Designing a minibinder against a Comamonadaceae terminase

The starting design is a 91-residue helical minibinder whose first helix lies along the target, a terminase from Comamonadaceae.

Target sequence: MRKRPTKPKPPTGLSSEARALWVATNDEYSFETAADFALLRQLCETLDRLREIQVAIKTGGLMVAGSQGQMRVNPLLQAEEAARRTILAHVRALRLTSTLEI

Starting design: MKKKKKNDDWFDLFLEMLLFAIALEPNMKLWEASGGKDKKILKKQKKLAKKIKKKYKILKKSKSGPRNDDIDKTIKEKKKIADKFEKKVNN

Here is the predicted structure of the unmutated complex.
Amino acid sequence: MRKRPTKPKPPTGLSSEARALWVATNDEYSFETAADFALLRQLCETLDRLREIQVAIKTGGLMVAGSQGQMRVNPLLQAEEAARRTILAHVRALRLTSTLEI
Amino acid sequence: MKKKKKNDDWFDLFLEMLLFAIALEPNMKLWEASGGKDKKILKKQKKLAKKIKKKYKILKKSKSGPRNDDIDKTIKEKKKIADKFEKKVNN
């Protein structure tokens, strides 16, 4: 006997924003494979990681001291950009948007 | 396959609003730090802020979409990001 699919609950530990994305996506789409749910979970967790990186940048500033006291660009800025690109890649892999201008 | 589609494109508007706000947020910090010299990027970011606010107006009036406090909070937060950006660049 085959079970009827049910909507999955958001993973524990997601922020309000990440939960919103999870709920909205599962309201619109009925995913059937574990791979799709893994991608959606990774998308939501990457969104939360982006916010954690942003908090760390706010605390440490855009310029940080190097090993000899010289100022340099905070390396977390590259991590922030990578997280944004990962979010977009997962959105595309899940085919969640027909148009995007960013 | 794996899609059920509702009328009025509520999800597309919500997702685009979220993604546009994510694209907008880092440039506010860099704009302030750098003195805002790249006018091409500024025009693009102003366009994003306008799109976010337009989507907010539609989403607030929509009868579609799930009733959820996290979603409502997120929509409001992304609108606030666009308002903050416009305030800073119009001074």

In the model, binder F11, L15, L19 and I22 cover a largely hydrophobic surface, while binder E25 and K29 pair with target R51 and E80. The lysine-rich N-terminal loop runs past target residues 27 to 30, and helix 3 meets target residues 16 to 24. Every structure here is computed, as is every verdict on whether binding rises, falls or holds. Each step mutates the incumbent, the best binder so far.

1. What follows from E to F at position 16, D to A at 70 and K to N at 78? The variant is predicted to bind far worse. No reliable complex emerges. Binder D70 and K78 had formed salt bridges with target R19 and E17, so removing both charges may be responsible, though the mutations cannot be separated.

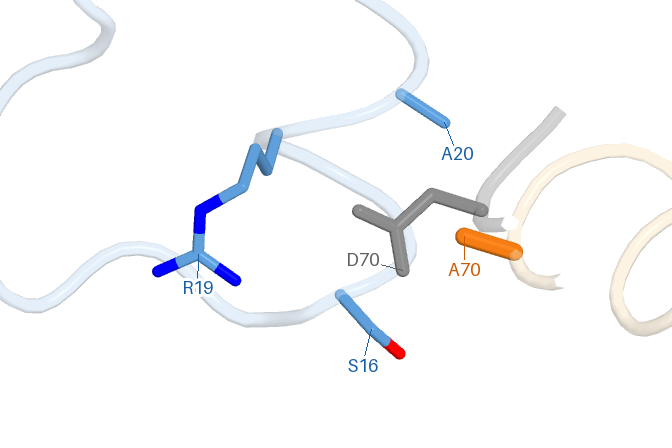
D to A at position 70 near target S16, R19 and A20, with the old side chain gray, the new one orange and target residues blue. These views use one predicted model apiece and draw its polar contacts as dashes; the description keeps to bonds found in a majority of the models.

2. How does the binder fare with K to F at position 2, K to Y at 3 and W to F at 10? It underperforms in silico. Binder Y3 gains a hydrogen bond to target D36, but position 2 loses its backbone bond to target S30, and the smaller F10 no longer holds target A24. The losses may outweigh the gain.

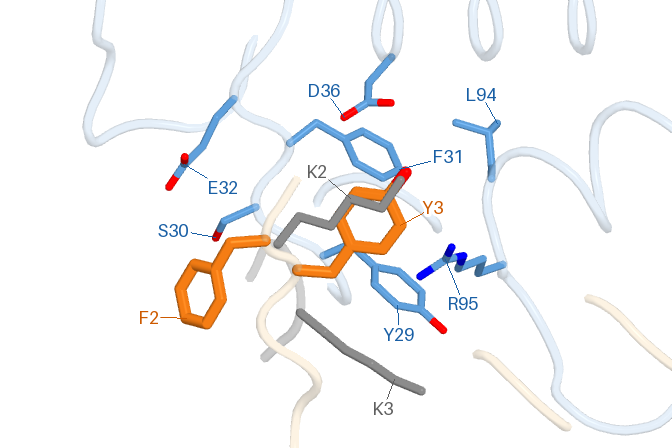
K to F at position 2 and K to Y at 3, near target Y29, S30, F31 and D36.

3. What about A to L at position 33 and S to I at 62? The pair is predicted to strengthen binding and becomes the incumbent. In helix 1, alanine only grazed target L62, whereas leucine reaches into the hydrophobic patch of L62, M63 and V73. Binder I62 makes no lasting contact, so the leucine offers the more visible explanation, though it is not tested alone.

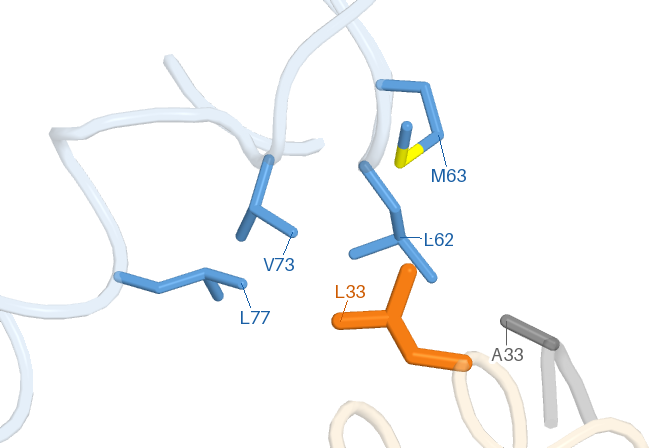
A to L at position 33, near target L62, M63, V73 and L77.

4. What do K to R at position 3, P to I at 26 and K to Y at 78 bring? This variant outperforms in silico, and all three are carried forward. Binder R3 stays against target Y29. Binder I26 touches target R84 as well as E80, and removing proline may steady helix 1. Binder Y78 trades a salt bridge with target E17 for a hydrogen bond and removes a positive charge near target R51. Any of these could contribute.

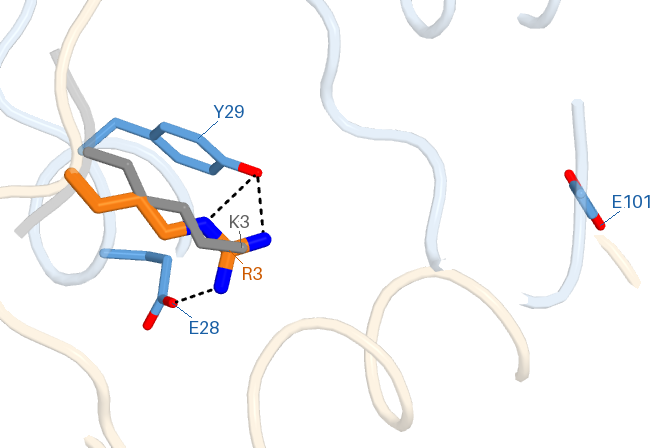
K to R at position 3, near target E28 and Y29.

5. Within helix 1, what comes of F to P at position 11, L to F at 15 and L to P at 19? Binding is predicted to weaken. Binder F11 had nestled among target A24, T25, E28, Y29 and L96, and proline keeps only E28. Binder F15 finds new neighbours, including target L21, but probably cannot offset the missing ring and the strain of prolines in a helix.

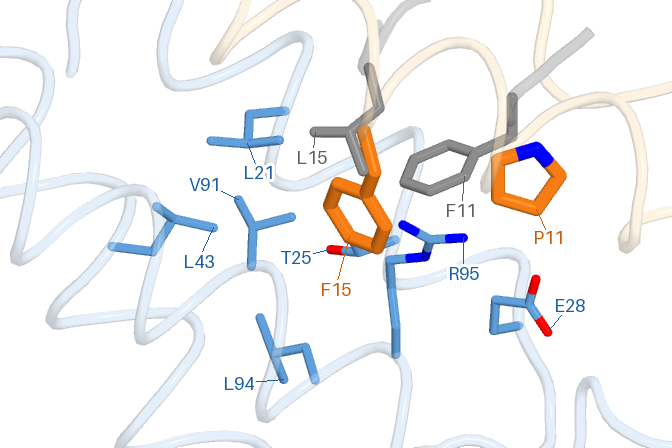
F to P at position 11 and L to F at 15, near target L21, T25, E28 and V91.

6. What happens on reverting R to K at position 3 and L to A at 33? Predicted binding holds level, so the incumbent stays. Both residues now merely brush their partners, target Y29 and L62. The leucine's hydrophobic contacts therefore seem dispensable here, which cautions against crediting it alone for step 3.

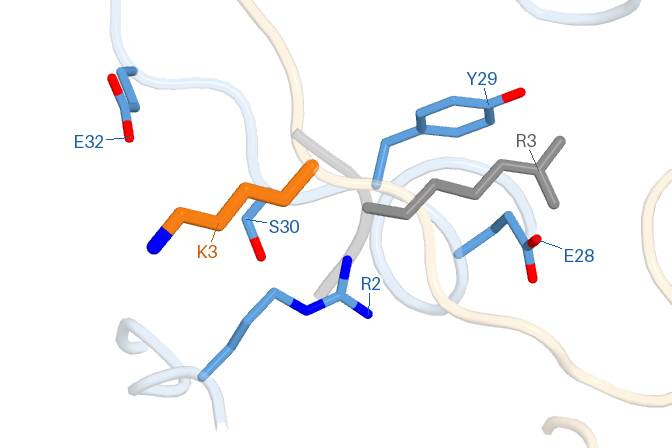
R to K at position 3, near target E28, Y29 and S30.

7. How do F to Y at position 11 and L to V at 15 compare? They perform about as well in silico. Tyrosine keeps the ring's contacts and adds a hydrogen bond to target T25. The shorter valine retains target V91 and swaps L96 for T97. Both sites appear to accept conservative changes.

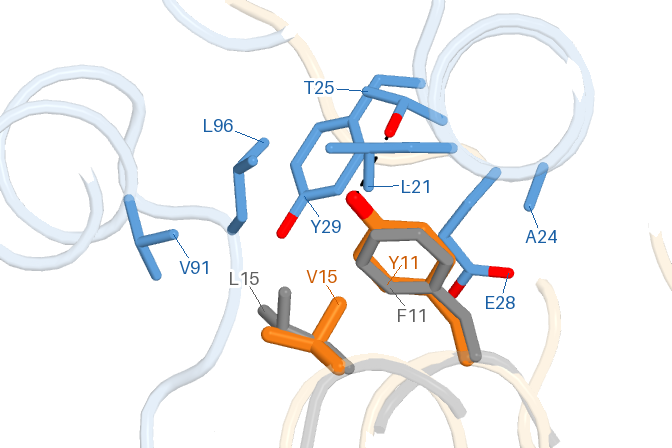
F to Y at position 11 and L to V at 15, near target T25, Y29, V91 and L96.

8. And R to W at position 3 with D to N at 70? Little change in binding is predicted. Binder W3 shifts from target Y29 to S30, bonding backbone to backbone. Binder N70 gives up the salt bridge to target R19 but hydrogen-bonds to the backbone of S16, suggesting that a neutral polar residue can serve.

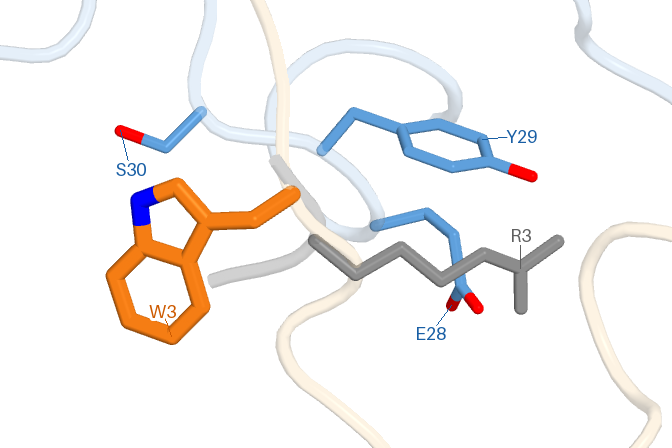
R to W at position 3, near target E28, Y29 and S30.

9. What results from K to E at position 2, E to K at 25 and K to Y at 55? The design underperforms badly in silico. It has no dependable placement on the target. Binder E25 had engaged target R51 and Q54, and lysine would set a positive charge beside that arginine. Repulsion is a plausible cause, though the other mutations may share the blame.

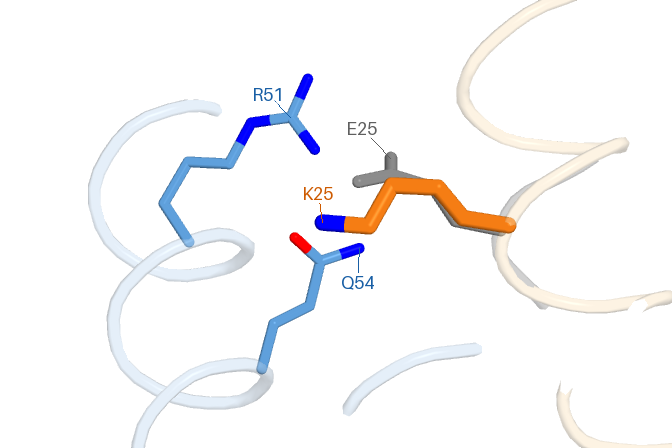
E to K at position 25, with the variant laid onto the earlier design's pose near target R51 and Q54.

10. Where do E to D at position 16, L to M at 18 and I to K at 71 lead? Predicted binding is essentially unchanged. Binder D16 hydrogen-bonds to target S98 and T99, M18 extends to target L47, and K71 pairs with target D27, while binder W10 slips off target A24. The contacts do not explain why these additions bring no gain.

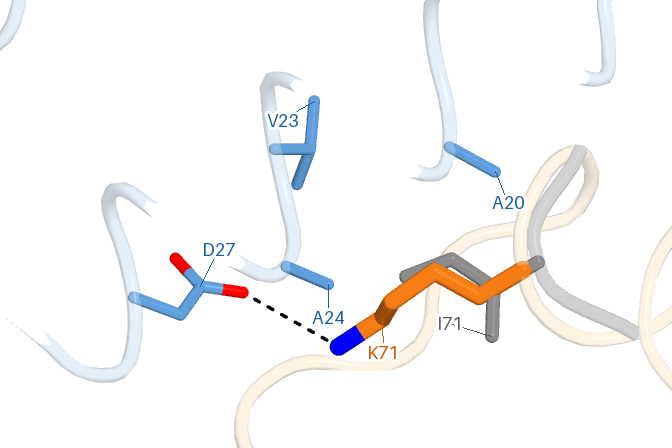
I to K at position 71, near target A20, V23, A24 and D27.

11. What is the effect of R to Y at position 3 and F to Y at 20? The variant ties with the incumbent in silico. Binder Y3 exchanges contact with target Y29 for a backbone bond to S30. Binder Y20 reaches target I102, at the chain's very end, where a contact may be too mobile to matter.

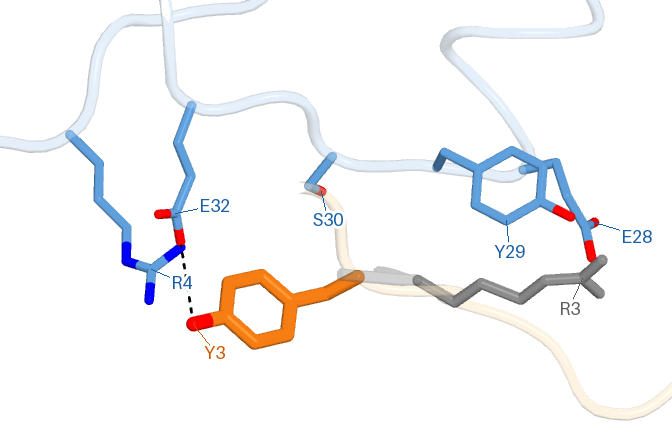
R to Y at position 3, near target E28, Y29 and S30.

12. How about K to H at position 5 and D to E at 70? They are predicted to preserve binding. In the loop, histidine hydrogen-bonds to target E28, which lysine only skimmed. The longer acid at 70 keeps its bonds to target S16 and R19, so this site seems to accommodate either length.

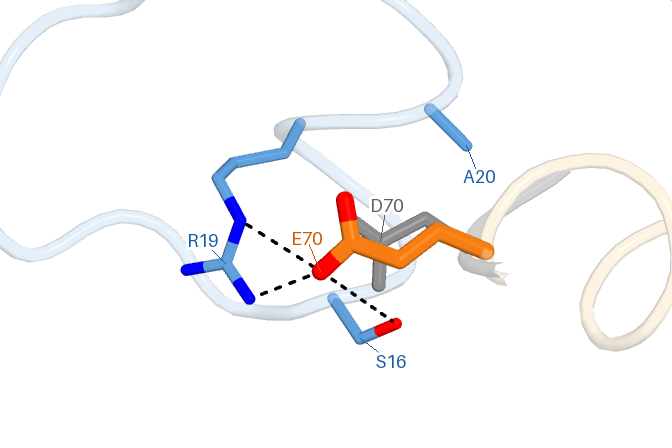
D to E at position 70, near target S16, R19 and A20.

13. What follows from R to E at position 3, F to M at 11 and K to M at 55? The variant is predicted to bind worse. Binder E3 leaves target Y29, and position 55 remains off the interface. Binder M11 keeps target T25 and L96 but loses A24, E28 and Y29. Since position 3 has been forgiving, the missing flat ring is the likelier cause.

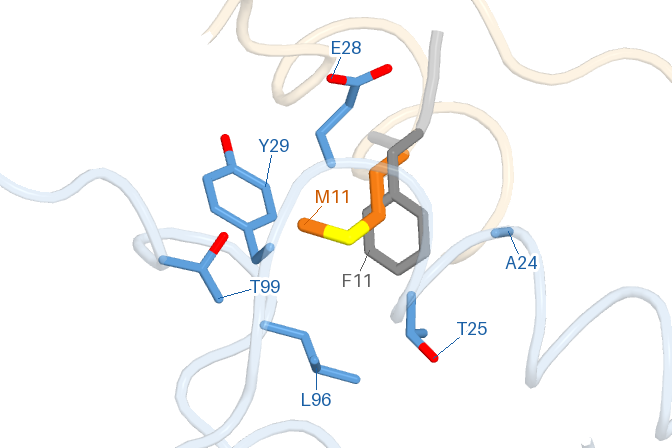
F to M at position 11, near target A24, T25, E28, Y29 and L96.

14. What do I to L at position 26, K to V at 73 and Y to F at 78 do? They leave computed binding about where it was. Binder L26 keeps target E80 and trades R84 for E81, while V73 makes no stable contact. Binder F78 cannot hydrogen-bond to target E17, so that bond appears optional.

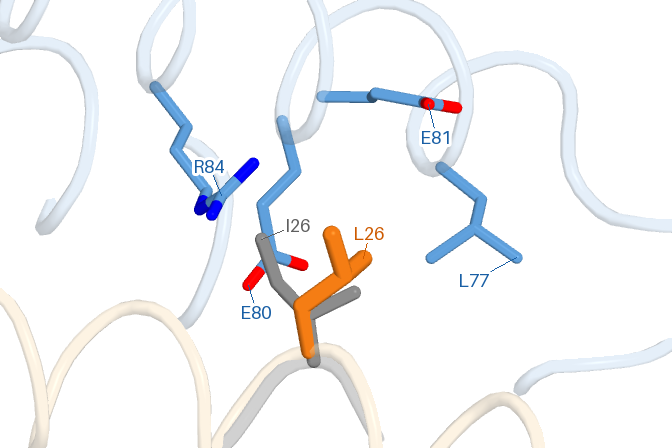
I to L at position 26, near target E80, E81 and R84.

15. What comes of K to Q at position 4, F to Y at 11 and K to I at 55? The design roughly matches the incumbent in silico. Binder Q4 removes a like charge near target K7 but loses contact with Y29, and I55 stays clear of the target. Binder Y11 again bonds to target T25, supporting the idea that either ring fits.

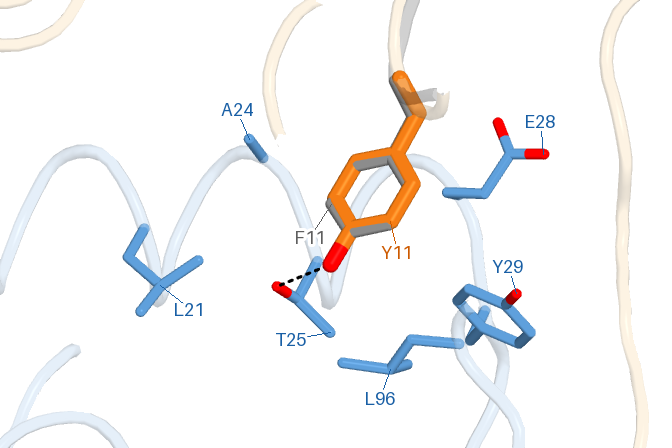
F to Y at position 11, near target A24, T25, E28 and Y29.

16. And R to D at position 3 with L to M at 15? No real shift in binding is predicted. Binder D3 only grazes target Y29, and M15 keeps target L96 while releasing V91. That an acid is tolerated at 3 points further toward position 11 as the problem in step 13.

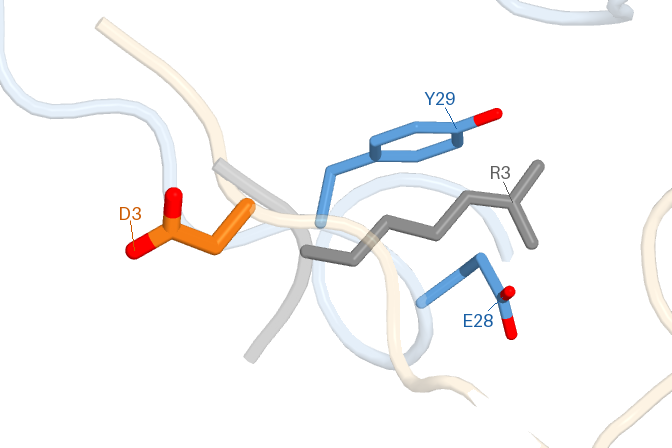
R to D at position 3, near target E28 and Y29.

17. What happens with M to Q at position 1, I to F at 26 and K to P at 29? They are predicted to weaken binding sharply. The binder shifts, and none of the new residues holds the target. Binder M1 had touched target F31 and R95, I26 had met E80 and R84, and K29 had lain against I57 and L62 while pairing with E80. Proline may distort helix 1 and phenylalanine may crowd it, but neither is isolated.

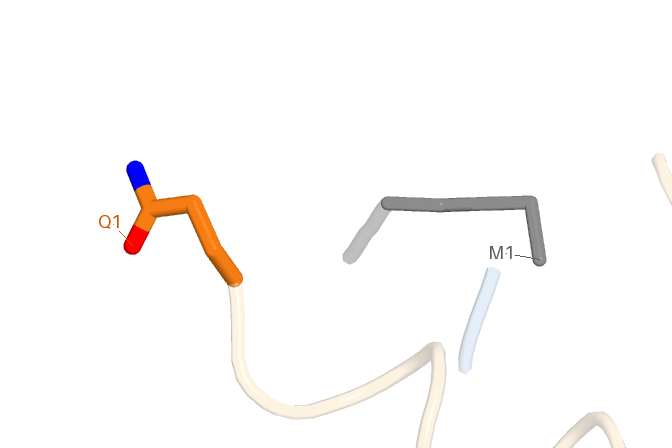
M to Q at position 1, with the old binder laid onto the new pose and no target residue close enough to draw.

18. How does the design fare with E to H at position 25 and E to W at 32? It performs much like the incumbent in silico. Binder H25 loses the salt bridge to target R51 but still hydrogen-bonds to Q54, and W32 stays against target L62. If position 25 drove step 9, the trouble was probably lysine itself more than the lost acid.

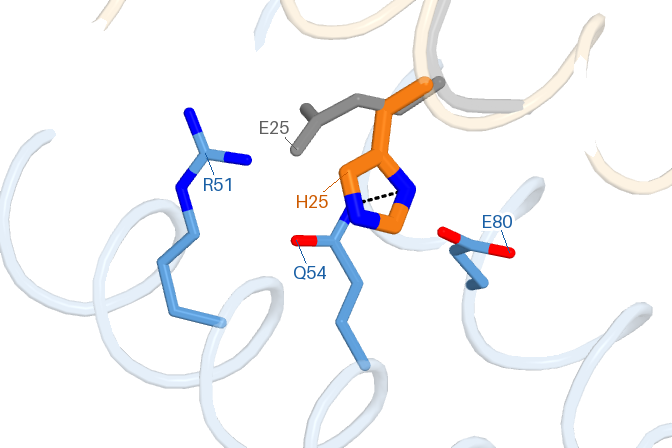
E to H at position 25, near target R51 and Q54.

The best design is the one from step 4, predicted to bind better than the start, with a confidently modelled interface. It carries R3, I26, L33, I62 and Y78.

Final design: MKRKKKNDDWFDLFLEMLLFAIALEINMKLWELSGGKDKKILKKQKKLAKKIKKKYKILKKIKSGPRNDDIDKTIKEYKKIADKFEKKVNN

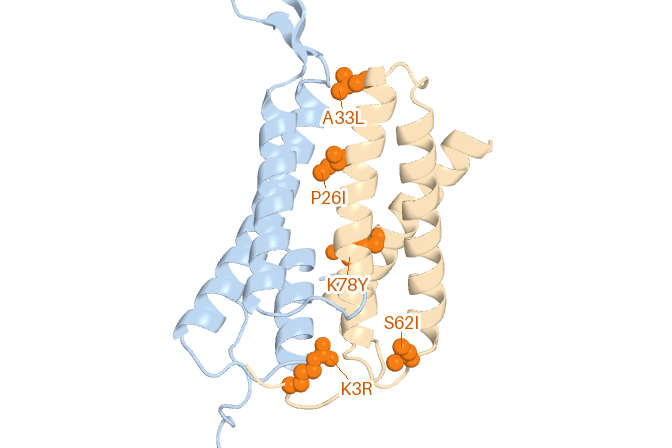
The final complex, with the target pale blue, the binder pale orange and side chains that differ from the start as orange spheres.

The predictions favor an unbroken first helix with phenylalanine or tyrosine at position 11, against target A24, T25, E28 and Y29. Hydrophobic residues follow at 15, 19 and 22, facing target V91, L88 and L50. Further along, they favor glutamate or histidine at 25 for target Q54, isoleucine or leucine at 26, and the retained lysine at 29 for target E80. Leucine at 33 covers a hydrophobic patch but appears optional. On helix 3, aspartate, glutamate or asparagine suits position 70 beside target S16, and an aromatic residue suits 78 near target E17. Loop position 3 accepts varied chemistry.

The predictions disfavor added prolines in helix 1, loss of the ring at 11, lysine facing target R51, and stripping the charges from 70 and 78 together. Each warning is an inference, because those mutations all came alongside others.